The starting design is a nanobody that lays all three of its binding loops across a surface of helices, strands and loops on a transposase from Leyella lascolaii.

Target: MQDMFHDQYRVSSTRVDWTDYECGIYFITICTAGKEHCFGEVEDDIEPRMVLSELGKHLEECWYDMPLHFTFVEPGPFVVMPNHMHGVVIMNDDNTATHDFTTQQSNVFGPQSRNLASVVRGLKVGVTKYARRHGIPFAWQPRYFEHIVRNQKDLNRITLYIERNVTVWAMKGEEYEESWMENVVLR

Starting design: QVQLQESGGGLVQPGGSLRLSCAASGRTYIFQTAGWFRQAPGKGREFVASINLFTGRTDYTDSVKGRFTISRDNAKNTMYLQMNNLKPEDTATYYCARSRSITLSSREDYYEHWGQGTQVTVSS

Modelled complex:
């Protein structure tokens, strides 16, 4: 039985040189408390689009500013939805860091989950501080979803999921989008 | 900051072809969307084509489908617009644009970075 969504994007995607990303690639989802639409709304006037709130715009800024705070991080595919975000965090090998051989060896090939948790915490704090500063009611759901991106096929599926997120929300609603995410990452 | 530079514009007869290039310099990422817009004198800027730089998925305005092809060469940080079977109504200043978002969009306000434009004139 043919999976039309998977067939649509296998041929056209840019090939990633996985030797450049051996330290880890992570798909994350971070949700607002109570699924509140703090980041804006999806509108469908000419085409489905996400209309970002001021807080949503700030989340986007925090996302692209990650390398300023974490030099080993490259921001990958990303979307802001009304009550959550999806993103791919790319952890580069720390080969461009300082040459402190003794401390670097203990962390170079160790668990990247501690580094990811720090990155996610930084994103969460950046948005929370902005909300507080501007009198915007806001809280994150505790924790976050993470999935290790294992190979090119996985990355292609997740990237298409992110690219299509706004359209699918507009057509089929939030509840379908959540189920669709589980199917994409569980494959 | 990313900087965009168009090239390849010029004067061409109806039915002719041109290939526009958009070179990106500075900080660039392949997990983004790029597009071409055009503006004829006295008119607003209108969408022509967009491409997801990673997946290669594309979208086109109806009036150019089958005649124009958007493409990219990520190794060169360059996007292209191949324009075939050009018509007088294609005469415009063409702008390349780039969005941090990977979602394809025909909307001008999705794009944060713009080139300075290159003139395409289709005249007999």

In the binder's CDR1, Tyr29 and Phe31 cover the target strand from Glu74 to Pro77. In CDR2, Phe54 sits between target Thr14 and the helix bearing Leu155 and Thr159, while the binder's Asn52 and Arg57 hold target Glu163. CDR3 reaches target Glu47, Arg49, Glu60 and Tyr64. All structures and changes in binding here are computed, not measured. Each trial alters the best design so far, called the parent.

## Trial 1: F54W and I102L

Binder Phe54 rests against target Thr14, Val16, Leu155 and Thr159, and binder Ile102 against target Pro77, Ile162 and Glu163. Is the variant with F54W and I102L predicted to be the better binder?

No, it is predicted to be worse, and the parent stays. The variant cannot be placed reliably on the target, so contacts offer no explanation.

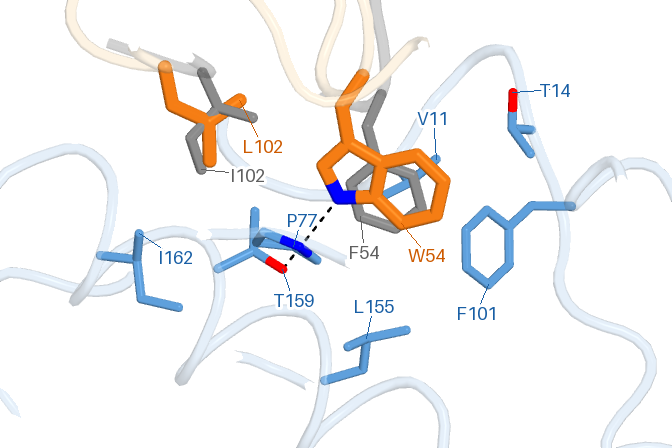
F54W and I102L near target Thr14, Pro77, Leu155 and Ile162, with old side chains gray, new ones orange and target residues blue. Dashes in these pictures mark polar contacts in a single prediction; the text follows the consensus of the predictions, so the two can differ.

## Trial 2: I102L and D109F

I102L again reshapes the side chain on target Pro77, while D109F replaces a CDR3 aspartate that grazes target Arg49. How does the pair change affinity?

It is predicted to lower it sharply. Again there is no trustworthy pose. Both trials share I102L, which casts suspicion on it, but neither tests it alone.

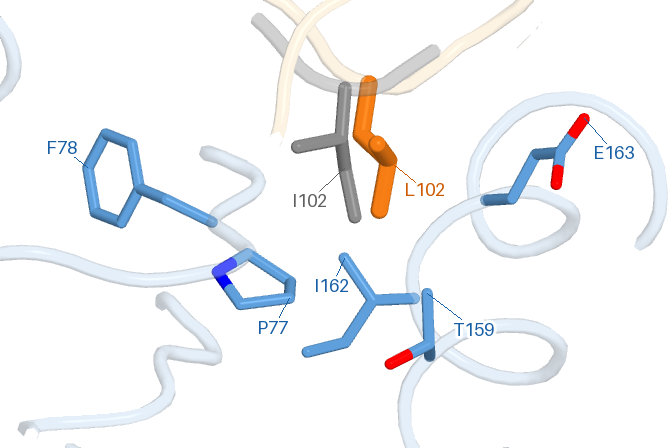
I102L beside target Pro77, Ile162 and Glu163.

## Trial 3: T55S and R100I

Binder Thr55 only brushes the target. Binder Arg100 forms a salt bridge with target Glu60, lies against target Tyr64 and hydrogen-bonds to it through the backbone. Do T55S and R100I help, hurt or make no difference?

They help, by prediction, and the variant becomes the parent. Ser55 makes no lasting contact, while Ile100 nestles among target Glu60, Tyr64 and Phe78. Binder Arg27 also gains a hydrogen bond to the backbone of Tyr64. This aromatic patch may value a fitting hydrophobic side chain above a salt bridge, though the trial does not separate the two swaps.

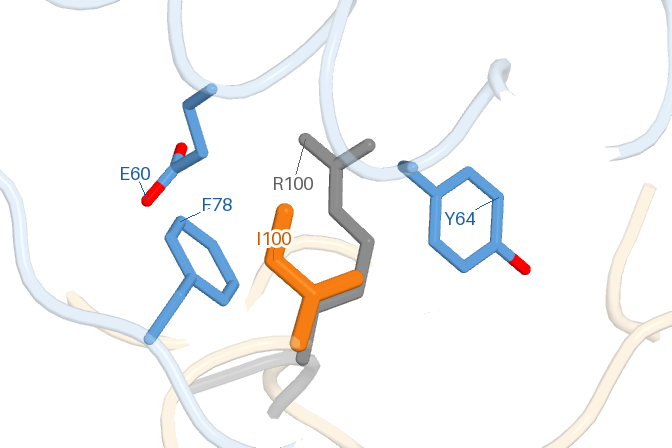
R100I among target Glu60, Tyr64 and Phe78.

## Trial 4: F54Y

In this parent, binder Phe54 lies along target Leu155, Asn156 and Thr159. F54Y adds a hydroxyl to its ring. Is that harmful or helpful?

Helpful, according to the prediction, and Tyr54 is carried forward. It keeps those contacts, hydrogen-bonds to target Gln152 and Asn156, and makes backbone hydrogen bonds with target Thr14. Tyrosine probably suits this helix because its ring covers nonpolar surface while its hydroxyl can reach the neighbouring amides.

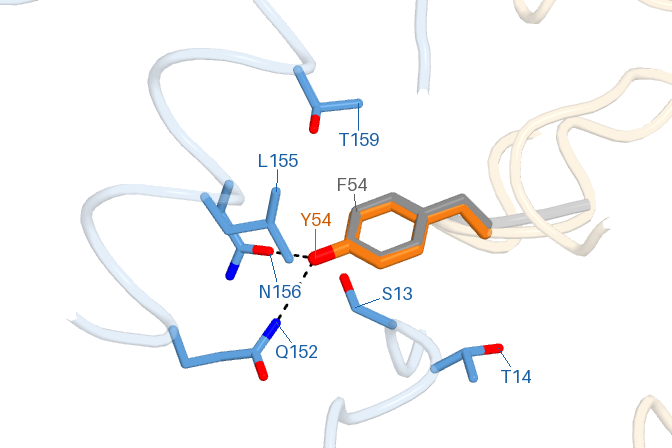
F54Y beside target Thr14, Gln152, Leu155, Asn156 and Thr159.

## Trial 5: Y54F and I100R

Y54F and I100R restore two starting residues, replacing the tyrosine bonded to target Gln152 and Asn156 and the isoleucine on target Glu60, Tyr64 and Phe78. Do they give better affinity than the parent has?

No, predicted affinity is poorer. Arg100 recovers its salt bridge with Glu60 but misses Phe78, Phe54 lacks the bonds to the amides, and binder Arg27 loses contacts with target Tyr64 and Leu68. The salt bridge apparently does not repay these losses.

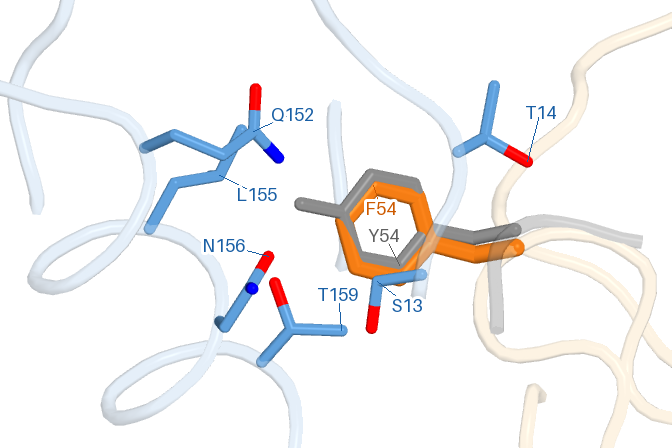
Y54F beside target Thr14, Gln152 and Asn156.

## Trial 6: T33S, Y110R and E112Q

Binder Thr33 and Tyr110 have no stable partner on the target, and binder Glu112 sits near the similarly charged target Glu60. Would T33S, Y110R and E112Q make the binder better?

Probably, yes: the prediction improves, and all three enter the parent. Arg110 forms a salt bridge with Glu60, Gln112 just grazes it, and Ser33 stays unengaged. Binder His113 now meets target Tyr64 and binder Phe31 reaches target Leu155, although binder Ile102 and Thr103 give up some contacts. Trading repulsion for attraction at Glu60 is the likely reason, but no single swap can claim the gain.

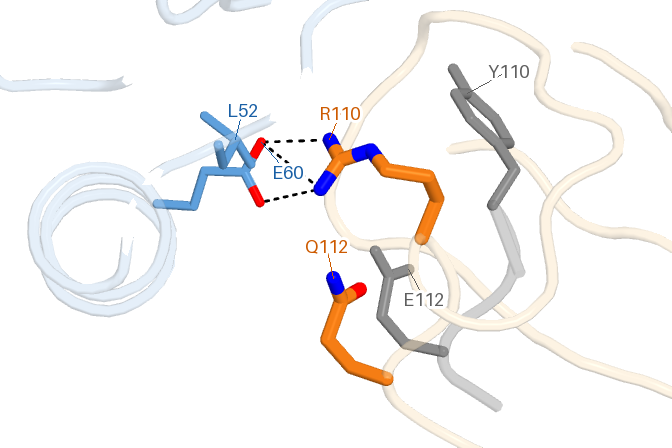
Y110R and E112Q near target Leu52 and Glu60.

## Trial 7: Y54F and I100R

Binder Tyr54 now touches target Tyr9 as well as bonding to Gln152 and Asn156, and binder Ile100 still covers the aromatic patch. Are Y54F and I100R predicted to make a better binder from this parent?

No, they are predicted to make a far worse one. Phe54 bonds to target Thr14 through its backbone and Arg100 pairs with target Glu60 and Glu61, but the bonds to the amides disappear, as does the hold of binder Arg27 on target Tyr64. Those contacts seem to matter more than extra charge pairs.

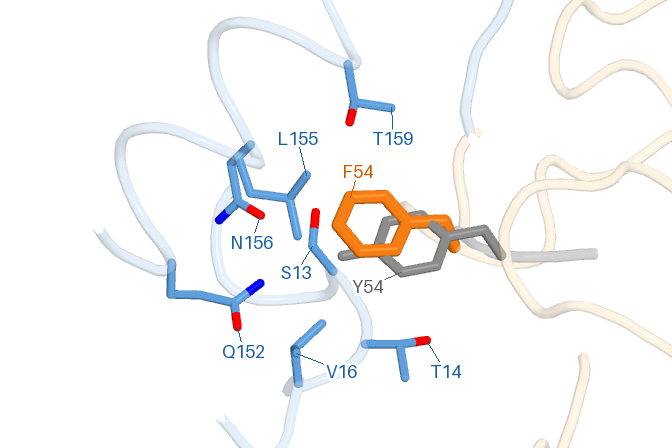
Y54F among target Thr14, Val16, Gln152 and Asn156.

## Trial 8: Y29R and I100V

Binder Tyr29 lies over target Tyr64, Glu74 and Pro75, and binder Ile100 over Glu60, Tyr64 and Phe78. How do Y29R and I100V change affinity?

They are expected to lower it greatly. Arg29 makes a salt bridge with Glu74, but Val100 only skims Pro75, the binder shifts, and its Arg27 leaves Tyr64. Both swaps reduce nonpolar surface around Tyr64, which may unseat the loops.

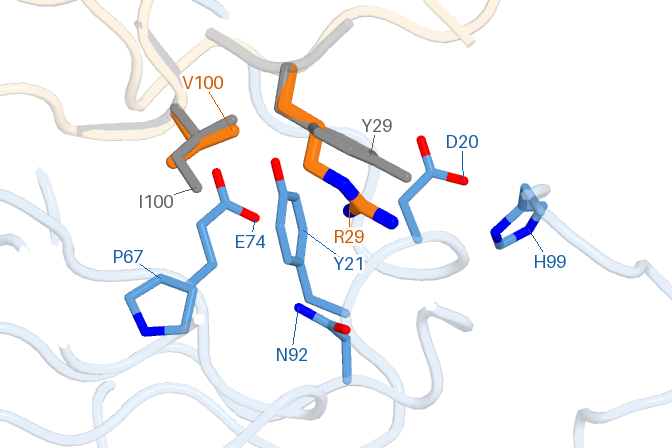
Y29R and I100V near target Tyr21, Pro67 and Glu74, with the old binder laid onto the new pose.

## Trial 9: Y54F and T103Y

Y54F removes the hydroxyl near target Gln152 and Asn156, and T103Y enlarges a CDR3 residue that hardly reaches target Ile162 and Glu163. Does the pair help, hurt or do neither?

It hurts badly in the prediction. Tyr103 bonds to the backbone of target Pro48 and leans on Val166, but Phe54 lacks the bonds to the amides, and binder His113 leaves target Tyr64. The missing hydroxyl probably contributes, given trial 4; the share of Tyr103 is unknown.

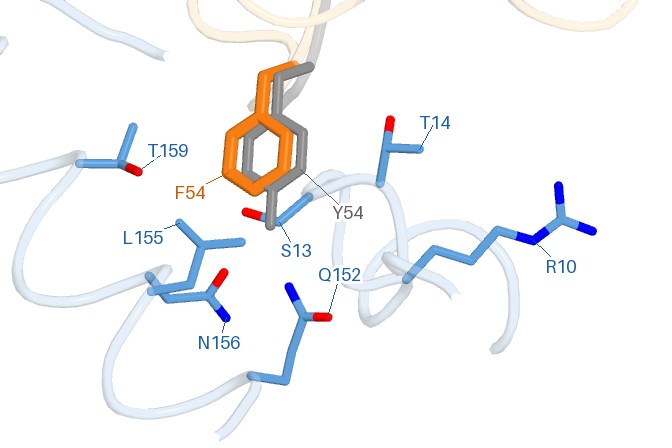
Y54F near target Ser13, Thr14, Gln152 and Asn156.

## Trial 10: Y29V and R110Y

Binder Tyr29 spans target Tyr64, Glu74 and Pro75, and binder Arg110 pairs with target Glu60. Are Y29V and R110Y harmful or helpful?

Very harmful, the prediction suggests. Val29 scarcely reaches Pro75, Tyr110 finds no steady partner, and binder Arg27 loses part of its grip. The smaller side chain at 29, the lost charge at 110, or both could be responsible.

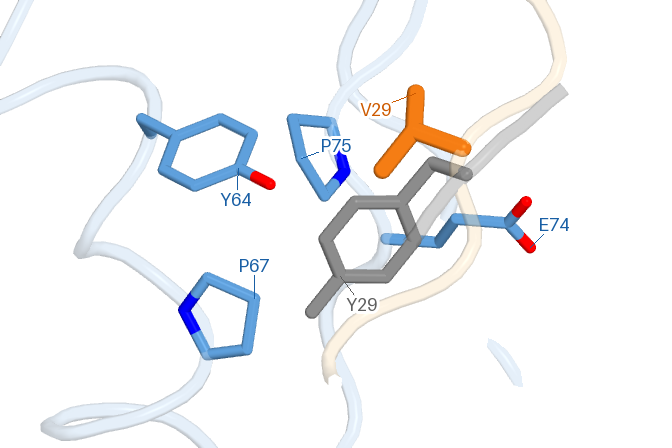
Y29V beside target Tyr64, Pro67, Glu74 and Pro75.

## Trial 11: R57K and S106H

Binder Arg57 forms a salt bridge with target Glu163, while binder Ser106 brushes target Glu47. Do R57K and S106H improve on the parent's affinity?

No, predicted affinity is about equal, so the parent stays. Lys57 makes only glancing contact with Glu163, and His106 makes none that lasts. This salt bridge appears dispensable, perhaps because water competes well for both charges.

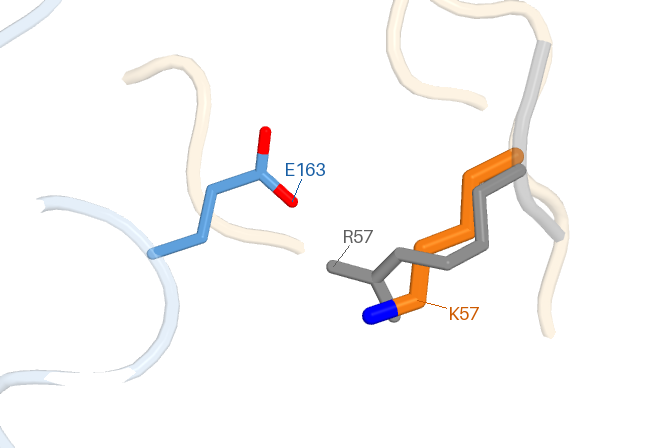
R57K beside target Glu163.

## Trial 12: F31Q and I100W

Binder Phe31 sits on a nonpolar patch of target Gly76, Pro77, Ile90 and Leu155, and binder Ile100 fits against Glu60, Tyr64 and Phe78. Would F31Q and I100W make the binder better?

Probably not; the modelled variant looks far worse and adopts a different pose. Gln31 has no stable contact, and Trp100 lands on Gly76 and Pro77, where Phe31 lies in the parent. Glutamine may be too polar for its site, and tryptophan too bulky for the isoleucine's.

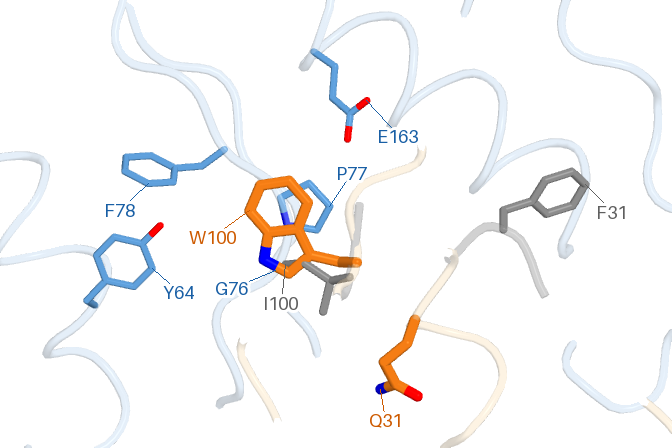
I100W and F31Q near target Tyr64, Gly76, Pro77 and Phe78, with the old binder laid onto the new pose.

## Trial 13: I100R

I100R alone replaces the isoleucine on target Glu60, Tyr64 and Phe78. Is this variant predicted to be the better binder?

No, it is predicted to be worse. Arg100 still touches Tyr64 and forms a salt bridge with target Glu61, but it misses Phe78, and binder Arg27 lets go of Tyr64. This single swap establishes the predicted preference for isoleucine, which plausibly both fills the patch and lets Arg27 settle nearby.

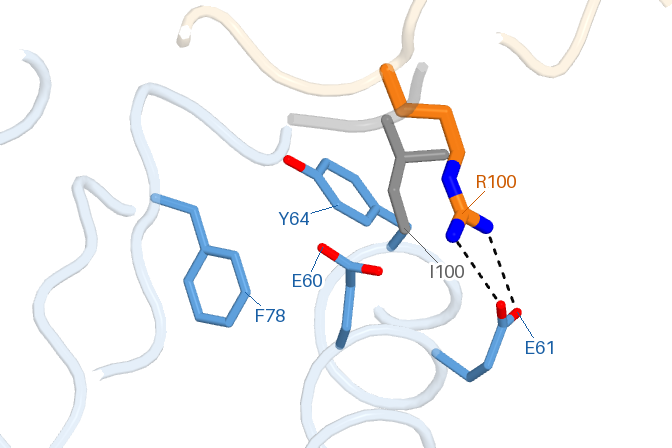
I100R among target Glu60, Glu61, Tyr64 and Phe78.

## Trial 14: N52E, G56D and S101G

Binder Asn52 hydrogen-bonds to target Glu163, binder Gly56 has no regular contact, and binder Ser101 rests on target Phe78. How do N52E, G56D and S101G change affinity?

They lower predicted affinity steeply. Neither new acid engages the target, Gly101 only grazes target Pro75, and the binder shifts, losing the contacts between its Arg27 and target Tyr64. Glu163 may repel the acids, and glycine may loosen CDR3, but the effects cannot be separated.

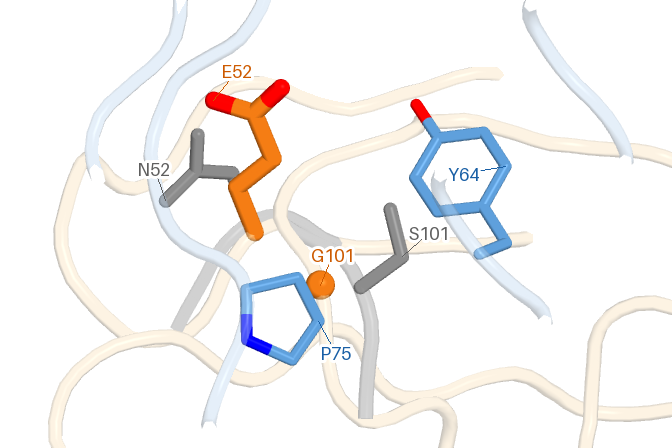
S101G and N52E with target Tyr64 and Pro75, the old binder laid onto the new pose.

## Trial 15: I100R, T103Y and R107S

Binder Ile100 occupies the aromatic patch, binder Thr103 skims target Ile162 and Glu163, and binder Arg107 lies against target Arg49 despite their shared charge. Do I100R, T103Y and R107S help, hurt or change nothing?

They are predicted to hurt a great deal. Arg100 pairs with target Glu61, Tyr103 settles on target Pro77, Ile162 and Glu163, and Ser107 loses touch. The pose shifts, and binder Arg27 leaves target Tyr64. The drop exceeds that for I100R alone, suggesting that one or both of the other swaps add to the cost.

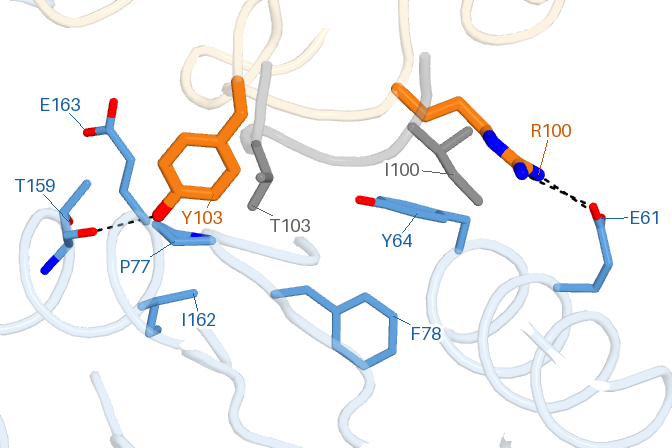
I100R and T103Y near target Glu61, Tyr64, Pro77, Ile162 and Glu163.

## The final design and what the target favors

The best design is the parent made in trial 6, carrying T33S, F54Y, T55S, R100I, Y110R and E112Q. It is predicted to bind far better than the start, and its interface is modelled with confidence.

Final design: QVQLQESGGGLVQPGGSLRLSCAASGRTYIFQSAGWFRQAPGKGREFVASINLYSGRTDYTDSVKGRFTISRDNAKNTMYLQMNNLKPEDTATYYCARSISITLSSREDRYQHWGQGTQVTVSS

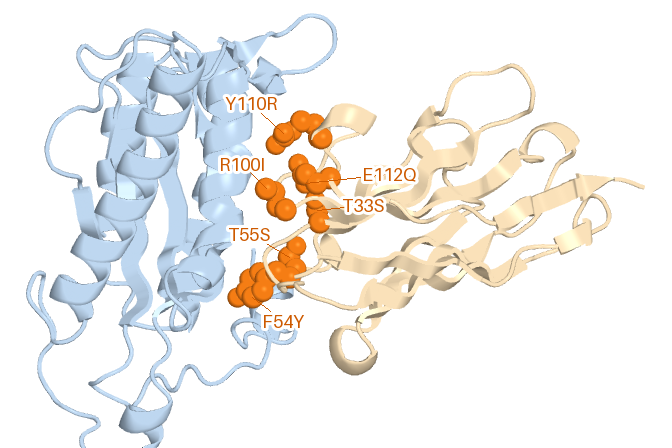
The whole final complex, with the target pale blue, the binder pale orange and side chains that differ from the start as orange spheres.

The clearest preferences come from single swaps. At binder position 54, the predictions favor tyrosine over phenylalanine, with hydrogen bonds to target Gln152 and Asn156. At 100, they favor isoleucine over arginine against target Tyr64 and Phe78.

Combined swaps suggest, less firmly, keeping aromatic rings at binder positions 29 and 31 over the target strand from Glu74 to Pro77, and facing target Glu60 with a positive residue at 110 and a neutral one at 112. The favored designs also keep binder Arg27 on target Tyr64, whereas binder position 57 seems to tolerate lysine.

The predictions disfavor the combinations that put valine or tryptophan at binder position 100, leucine at 102, tyrosine at 103, or acids at 52 and 56. Above all, they favor keeping the close packing around target Tyr64 and Phe78 over trading it for another salt bridge.